Client: My target is a sulfite reductase from Desulfobacterales, possibly just one domain of it, and my binder is an antibody Fv.

Target: MAEATFQGKTFTIDEDGFLEDYETGKCEEWIQFVKDQEGIDELNDEHRKVLNVLQDYYEKNGIAPMVRVLSKVTKFKLKHIYELFPSGPGKGACKMAGLPKPTGCV

Starting design: VH: QVHLQQSGAELLRPGTSVKMSCKASGYNFIFFYIGWTKQRPGHGLEWIGDINPEDGKTNYNEKFKGKATLTADKSSSTAYMQFSSLTSEDSAIYYCARSLTSDGPNRAYAYWGQGTSVTVSS VL: DIILTQDELSNPVTSGESVSISCRSSKSLVFEDGLSLLNWFLQRPGQSPQLLIYLSVVRASGVSDRFSGSGSGTDFTLEISRVKAEDVGVYYCQQIQSSVLTFGGGTKLEIK

Predicted starting complex, target first:
Amino acid sequence: MAEATFQGKTFTIDEDGFLEDYETGKCEEWIQFVKDQEGIDELNDEHRKVLNVLQDYYEKNGIAPMVRVLSKVTKFKLKHIYELFPSGPGKGACKMAGLPKPTGCV
Amino acid sequence: QVHLQQSGAELLRPGTSVKMSCKASGYNFIFFYIGWTKQRPGHGLEWIGDINPEDGKTNYNEKFKGKATLTADKSSSTAYMQFSSLTSEDSAIYYCARSLTSDGPNRAYAYWGQGTSVTVSS
Amino acid sequence: DIILTQDELSNPVTSGESVSISCRSSKSLVFEDGLSLLNWFLQRPGQSPQLLIYLSVVRASGVSDRFSGSGSGTDFTLEISRVKAEDVGVYYCQQIQSSVLTFGGGTKLEIK
Repeated sequence: MAEATFQGKTFTIDEDGFLEDYETGKCEEWIQFVKDQEGIDELNDEHRKVLNVLQDYYEKNGIAPMVRVLSKVTKFKLKHIYELFPSGPGKGACKMAGLPKPTGCV
Repeated sequence: QVHLQQSGAELLRPGTSVKMSCKASGYNFIFFYIGWTKQRPGHGLEWIGDINPEDGKTNYNEKFKGKATLTADKSSSTAYMQFSSLTSEDSAIYYCARSLTSDGPNRAYAYWGQGTSVTVSS
Repeated sequence: DIILTQDELSNPVTSGESVSISCRSSKSLVFEDGLSLLNWFLQRPGQSPQLLIYLSVVRASGVSDRFSGSGSGTDFTLEISRVKAEDVGVYYCQQIQSSVLTFGGGTKLEIK
């Protein structure tokens, strides 16, 4: 269990850098922190669509969606998800959305 | 904006050493690997090695083990490469580059410095 | 070490045409479904390399959709449609499967 601080906020993270507590850690500061880790210049509407789908699904089901479900709901192929999130749907998108590891985001 | 500023051109004698720098800005320095690449005139790109600035761990091309030493200074956000026992074969442009993501396995180099020209002559 | 072989283009290319650049690997670079651990770079005359494609098929941010990568395992292709003067330079493939990264020998693109 470790801590990370970004823009005055402190986050409790696991050894792989995922947020430990979704409800208290989910915020724009966390999203921007992971955006910097991913090396993404600016988040666009497509990034936000993926993040919203992930957060909505997690809030309803308590787990992350499978990549197949994420792809269907967003209408983005796996290749495009990697274009948006260079570390992919798990280590990129799910992490940025504030979801814990290791759920169904792979 | 991610930027890698490399140190200026070097003119050196055989048998000496050189230490060149790569100063990073526009991102959190410790999140990304810095890789180093050699390019001799009229030749392709040759990977030397990379370094994780967070913990100082390195990976080297076997060809450059004992020849190149990679280091990083967190406080100045600067990576360094030192070459020892210089010969004319070391005359080249040397590039530093930042990895695309913080994930170690995905070491695609997305941002490159402008290069440091090294000339070794007697 | 993993050896990457790139063929030469036999002739300069006419502006507006399409061109394919090949890269062959001595070992498989498969990562996941449809993704291999192979990158493509362009080095324009007098410039630093620029990342074009990663994971064999994924375009890097800000790269024109005229560039596309394909192939898997050991045989890879970079396609450039509607070639422009700004595309002149040397194209390198790179593998990241091994802890020791290697580049192909490069493929020079010239426009007549």

How does it sit?

Consultant: All structures and effects here come from prediction, and real binding may differ. Numbering runs sequentially along each chain, heavy (HC) and light (LC).

HC Phe31 and Phe32 rest against the target helix bearing Gln37. In the third HC loop, Leu100 and Thr101 cover target Pro86, Asn106 hydrogen-bonds to that proline's backbone, Ser102 pairs backbones with Gln37, and Asp103 forms a salt bridge with Lys91. LC Glu32, Leu35, Tyr54, Leu55 and Val58 surround Tyr82 on another target helix, while LC Val57 meets Lys79.

Client: The first round is LC Y54M/V58F. Tyr54 hydrogen-bonds to the backbone of target Tyr82 and leans on Pro86; Val58 touches Tyr82 and Glu83. Summarise the binding consequence.

Consultant: Greatly reduced predicted binding, with no reliable placement on the target. Methionine lacks the hydroxyl for that bond and phenylalanine may crowd the helix, but their effects can't be separated.

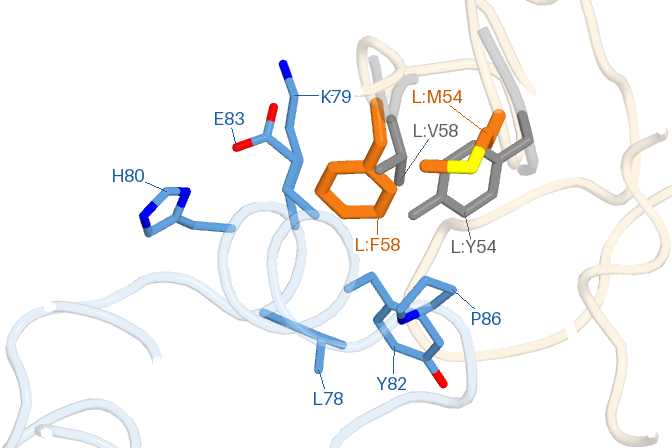
LC Y54M/V58F on the parent's pose near target Tyr82, Glu83 and Pro86, with old side chains gray, new ones orange and target residues blue. Each close-up shows one of several predicted models, with close polar atoms joined by dashes; the text counts only contacts that most of the models share.

Client: In HC F31A/LC E32M, the phenylalanine lies against target Phe33 and Gln37, and the glutamate hydrogen-bonds to Tyr82. Does it bind more poorly than the parent sequence, as my colleague thinks?

Consultant: Yes, the prediction agrees, and the pose becomes uncertain. Losing either the ring's broad surface or the polar contact could be responsible.

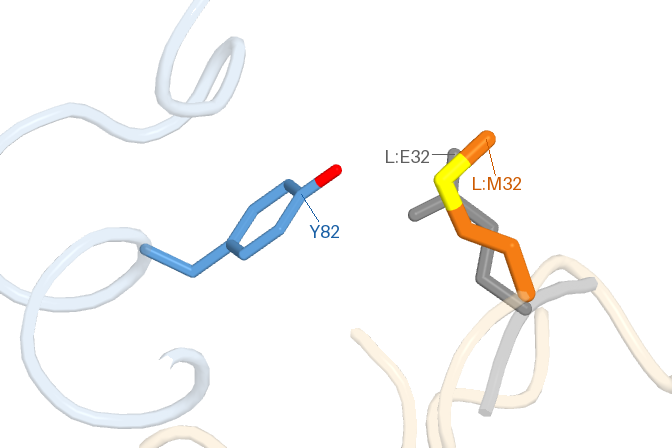
LC E32M on the parent's pose, beside target Tyr82.

Client: HC Y111N replaces a third-loop tyrosine with no steady target contact. Is binding preserved?

Consultant: Preserved and improved in the prediction, so this becomes the parent sequence. Asn111 makes no steady contact either, though HC Ser102 now also nestles against target Gln37. The mutation may help the loop settle, but its own contacts don't explain the gain.

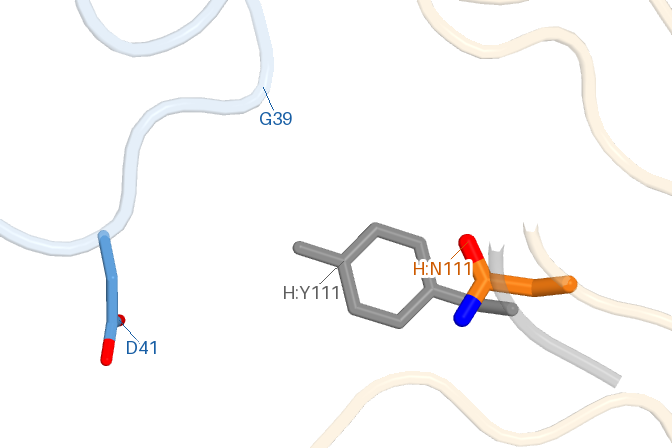
HC Y111N, with target Gly39 and Asp41.

Client: LC Y54S/V58Y changes the tyrosine spanning target Tyr82 and Pro86, and the valine against Tyr82 and Glu83. Does it tend to improve or spoil binding?

Consultant: It is predicted to spoil it badly, leaving no dependable pose. Serine has a hydroxyl but is probably too short to stand in for Tyr54, and a ring at 58 may not fit.

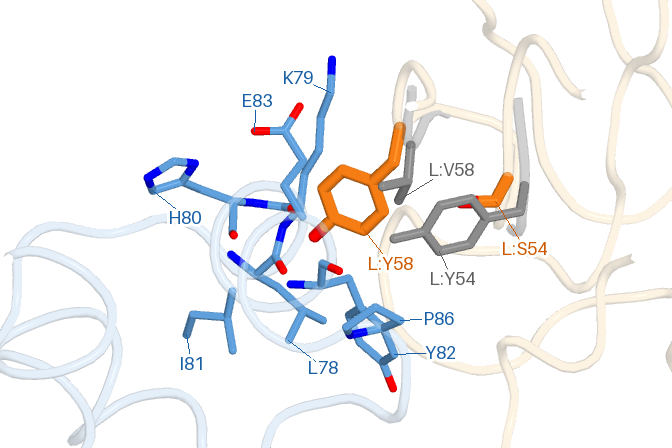
LC Y54S/V58Y on the parent's pose, near target Tyr82, Glu83 and Pro86.

Client: Take HC F31E/L100I. Phe31 now covers target Phe33, Asp36 and Gln37, and Leu100 touches Pro86. Classify it as affinity-enhancing, affinity-reducing or neutral.

Consultant: Strongly affinity-reducing, by prediction, and the binder finds no convincing position. Glutamate could be repelled by Asp36, while isoleucine's branching next to the backbone might disturb the fit at Pro86.

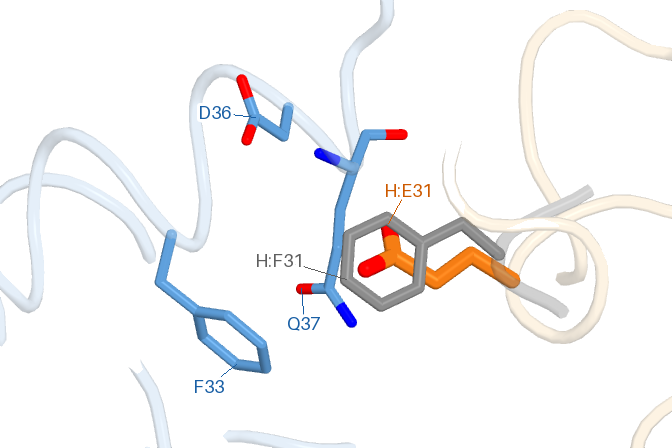
HC F31E on the parent's pose, facing target Phe33, Asp36 and Gln37.

Client: LC Phe31 rests on target Tyr82, and LC Leu35 on both Leu78 and Tyr82. Does F31Y/L35I leave binding intact?

Consultant: No, it is expected to impair binding. Tyr31 only grazes Tyr82, and Ile35 keeps Tyr82 but loses Leu78. LC Glu32 gains contact with Tyr82, apparently too little to make up for the thinner hydrophobic cover.

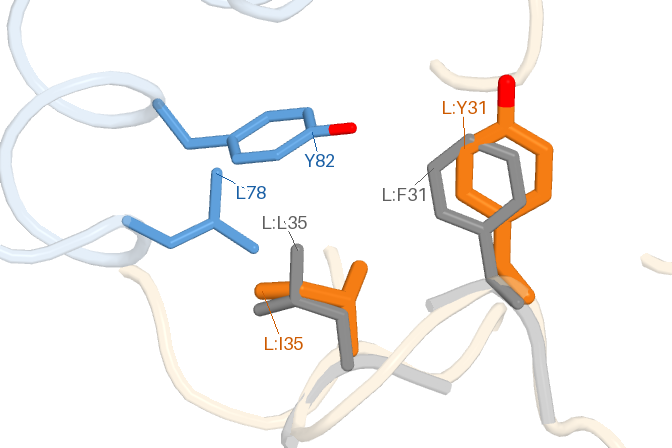
LC F31Y/L35I, with target Leu78 and Tyr82.

Client: Next is HC F31K/LC L55I, replacing the ring over target Phe33, Asp36 and Gln37 and a leucine against Tyr82. What is the consequence?

Consultant: Reduced predicted binding. Lys31 finds no steady partner, despite the acidic Asp36. Ile55 still meets Tyr82, but LC Phe31 no longer does. Losing aromatic contact on both chains is a plausible cause.

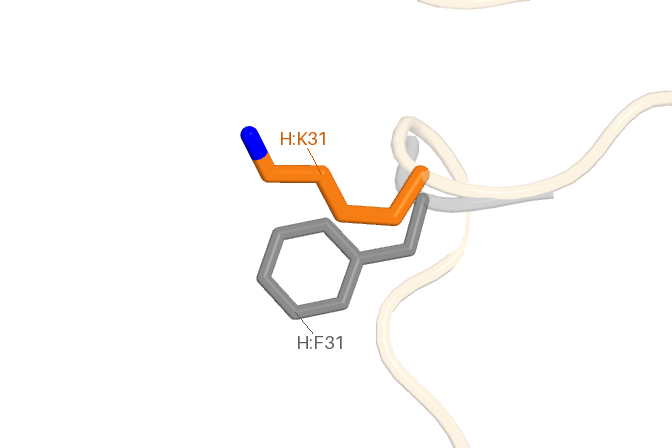
HC F31K, with the parent laid onto the new pose and no target residue near enough to draw.

Client: LC F31H/L55T alters two residues lying against target Tyr82. My colleague expects poorer binding than the parent sequence. Is that so?

Consultant: Yes, modelled binding is weaker. Thr55 keeps its contact, His31 merely brushes Tyr82, and LC Asp33 now touches and hydrogen-bonds to it. LC Arg59 also comes near the similarly charged target Lys79. That repulsion, or the more polar surroundings of Tyr82, may outweigh the new bond.

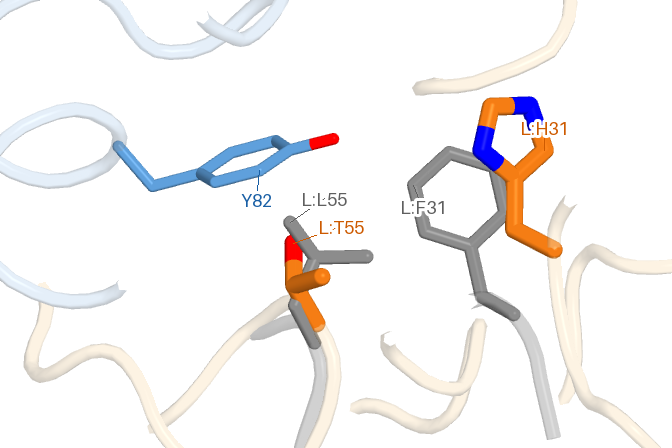
LC F31H/L55T around target Tyr82.

Client: HC Thr101 sits against target Pro86. Is binding preserved with T101I?

Consultant: No, predicted binding falls sharply, and no trustworthy pose remains. Both residues are beta-branched, so this lone mutation suggests the site needs threonine's hydroxyl, its smaller size, or both.

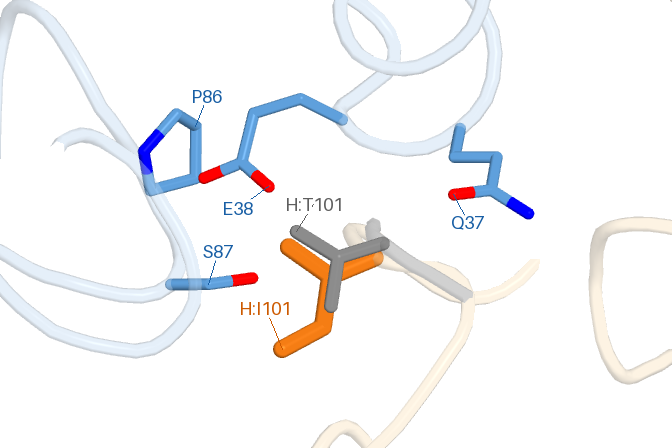
HC T101I among target Gln37, Glu38, Pro86 and Ser87.

Client: LC Y54G removes the side chain that bonds to target Tyr82's backbone and touches Pro86. Does that improve or spoil binding?

Consultant: It spoils it severely in the prediction, with no settled pose. Removing Tyr54 is therefore enough by itself, even though it is a framework residue. Its ring and hydroxyl probably hold the target's helix and loop together against the binder, which would fit the methionine and serine variants too.

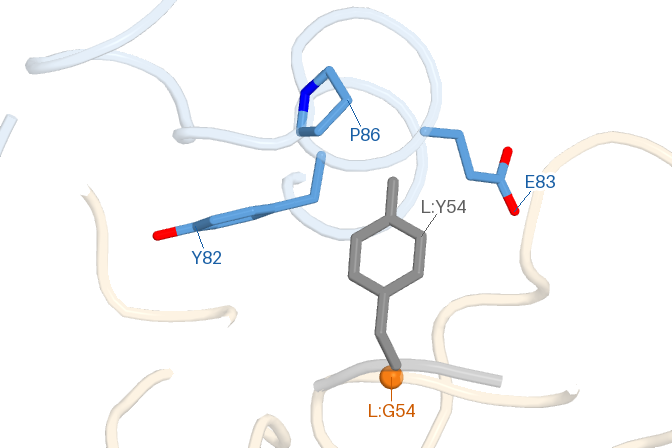
LC Y54G, with target Tyr82, Glu83 and Pro86.

Client: In HC L100S/S102N, the leucine contacts target Pro86, and the serine lies against Gln37, backbone bonded to backbone. How would you classify it?

Consultant: As strongly affinity-reducing in the model, which cannot place it with confidence. Serine offers Pro86 little nonpolar surface, and asparagine may be too large for the close approach to Gln37. Either could suffice.

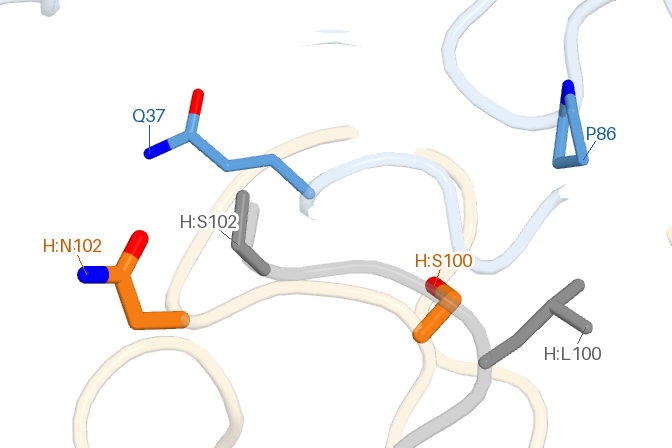
HC L100S/S102N on the parent's pose, near target Gln37 and Pro86.

Client: HC Asp103 has the salt bridge to target Lys91, while LC Val100 has no steady target contact. Does HC D103S/LC V100T leave binding intact?

Consultant: Yes, and predicted binding improves, so both mutations enter the parent sequence. Ser103 only skims target Ser87 and Lys91, and Thr100 makes no steady contact. The salt bridge seems dispensable, perhaps because water competes for its charges. The contacts don't explain the gain or show which mutation provides it.

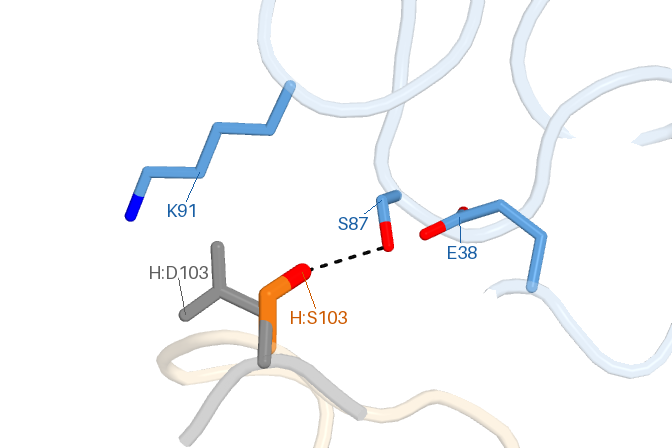
HC D103S, with target Glu38, Ser87 and Lys91.

Client: Now HC G104Q/LC L35F. The glycine hardly reaches target Lys91; the leucine contacts Leu78 and Tyr82. Summarise the effect.

Consultant: Enhanced predicted binding, and this is the new parent sequence. Gln104 hydrogen-bonds through its backbone to Lys91, and Phe35 keeps both of leucine's partners. On the LC, Asp33 gains contact with Leu78, Tyr54 sits against Pro86 and Arg59 forms a salt bridge with Glu83, while Glu32 loses its bond to Tyr82. The ring may fill its site better, or the HC loop may be steadier; neither mutation can take sole credit.

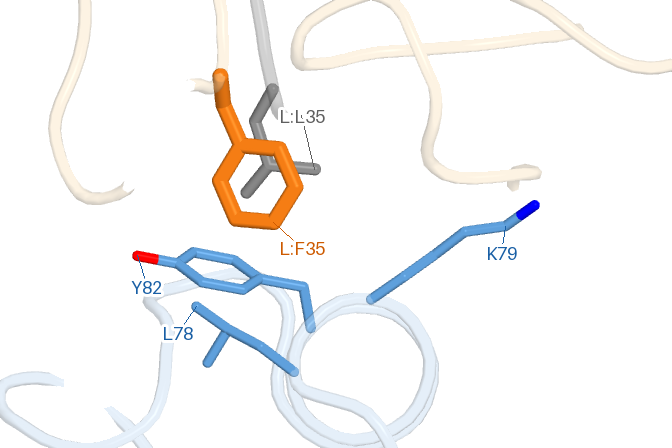
LC L35F, with target Leu78, Lys79 and Tyr82.

Client: HC F32D/LC D33Q replaces a ring against target Gln37 and Gly39, and the aspartate touching Leu78. Is my colleague right to expect poorer binding than the parent sequence?

Consultant: Yes, far poorer by prediction, with no credible pose. Aspartate would trade a broad nonpolar surface for a negative charge near target Asp36 and Glu38. That seems unfavorable, although the LC mutation may contribute.

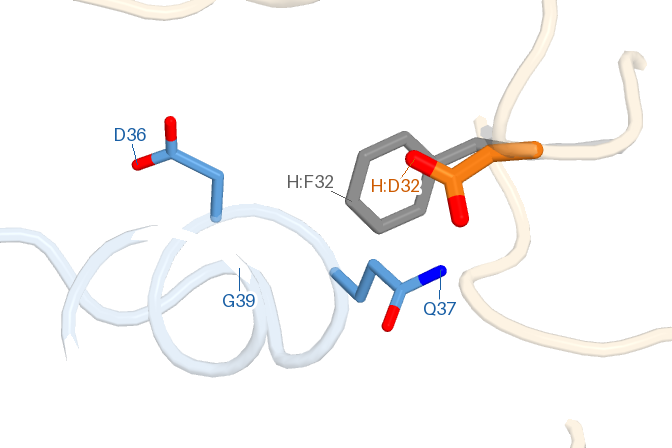
HC F32D on the parent's pose, near target Asp36, Gln37 and Gly39.

Client: HC Phe31 covers target Phe33, Asp36 and Gln37, and LC Phe31 meets Tyr82. Is binding preserved in HC F31Y/LC F31L?

Consultant: No, computed binding is reduced. HC Tyr31 loses Phe33, and LC Leu31 has no steady contact. HC Phe32 also lets go of Gln37, and HC Gln104 of Lys91. Both sites seem to prefer phenylalanine, though neither is changed alone.

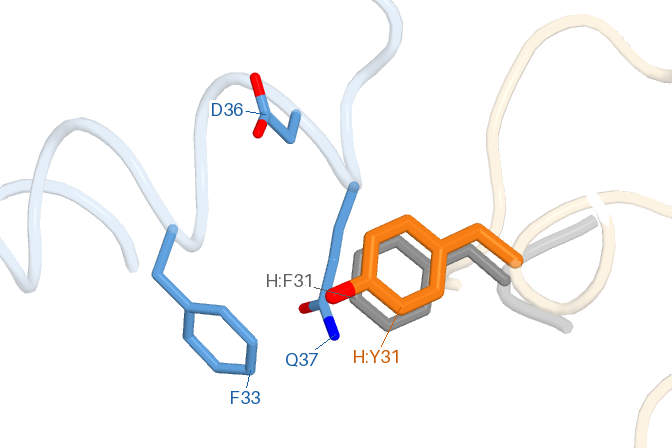
HC F31Y, with target Phe33, Asp36 and Gln37.

Client: HC Ser102 fits against target Gln37 and hydrogen-bonds to its backbone. Does S102E tend to improve or spoil binding?

Consultant: It is expected to spoil it considerably. Glu102 scarcely reaches Gln37, and other contacts go too: the hydrogen bonds from HC Thr101 to Ser87 and HC Gln104 to Lys91, and LC Phe31 against Tyr82. As the asparagine variant also suggests, there is probably room only for a small side chain. Negative charge near target Glu38 may add to the cost.

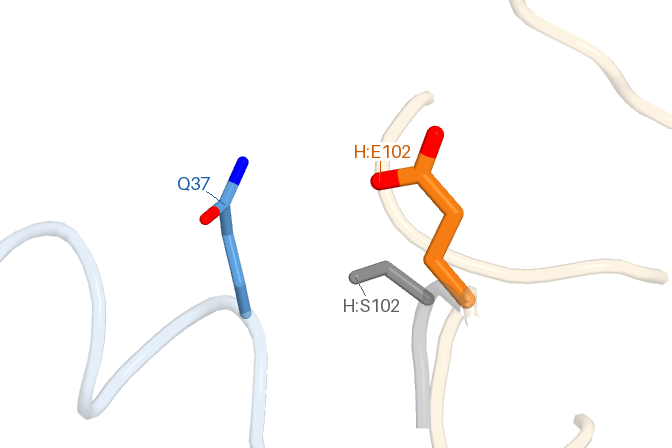
HC S102E beside target Gln37.

Client: LC Phe35 spans target Leu78 and Tyr82. Classify F35W.

Consultant: Strongly affinity-reducing, according to the prediction. Trp35 touches Leu78 and Lys79 but leaves Tyr82. LC Phe31 also loses Tyr82, and LC Asp33 loses Leu78. The larger ring system probably overfills a site that accommodates leucine or phenylalanine, displacing its neighbors.

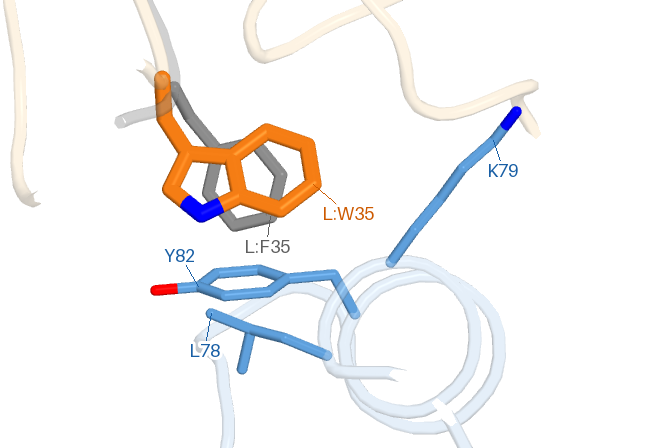
LC F35W, with target Leu78, Lys79 and Tyr82.

Client: HC Thr101 touches target Glu38 and Pro86 and hydrogen-bonds to Ser87; LC Val58 contacts Tyr82 and Glu83. Does HC T101R/LC V58N leave binding intact?

Consultant: No, predicted binding is heavily impaired and the pose is unresolved. Arginine might pair with Glu38, but like isoleucine it is bulkier than threonine and lacks its hydroxyl. Asparagine also puts a polar group where valine supplies nonpolar contact, so the cause may be shared.

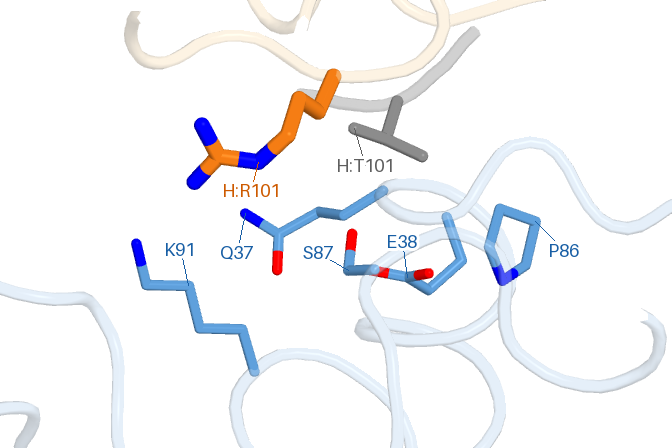
HC T101R on the parent's pose, near target Glu38, Pro86 and Ser87.

Client: Which design is best overall?

Consultant: The one carrying HC D103S/G104Q/Y111N and LC L35F/V100T. Its predicted binding is far better than the starting design's, although confidence in its interface is only moderate.

Final design: VH: QVHLQQSGAELLRPGTSVKMSCKASGYNFIFFYIGWTKQRPGHGLEWIGDINPEDGKTNYNEKFKGKATLTADKSSSTAYMQFSSLTSEDSAIYYCARSLTSSQPNRAYANWGQGTSVTVSS VL: DIILTQDELSNPVTSGESVSISCRSSKSLVFEDGFSLLNWFLQRPGQSPQLLIYLSVVRASGVSDRFSGSGSGTDFTLEISRVKAEDVGVYYCQQIQSSTLTFGGGTKLEIK

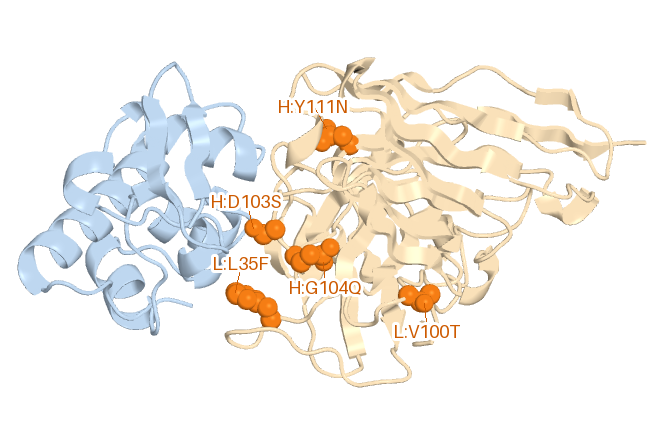
The whole final complex, with the target pale blue, the binder pale orange and side chains that differ from the start as orange spheres.

Client: So what does this target want from a binder?

Consultant: The predictions favor a close, largely nonpolar fit around target Tyr82, Pro86 and Gln37. The clearest evidence comes from single mutations. It supports tyrosine at LC 54, spanning Tyr82's backbone and Pro86; small hydroxyl-bearing threonine and serine at HC 101 and 102, reaching Ser87 and Gln37; and phenylalanine over tryptophan at LC 35, across Leu78 and Tyr82.

Paired mutations argue less firmly for phenylalanines at HC 31 and 32 along the Gln37 helix, leucine at HC 100 against Pro86, and LC Phe31, Leu55 and Val58 around Tyr82. Near Lys91, neutral HC Ser103 and Gln104 serve without a salt bridge, and asparagine is favored at HC 111 despite making no steady contact.

The predictions disfavor new charges facing the Gln37 helix, extra bulk at HC 101 or 102, and any loss of the LC Tyr54 side chain.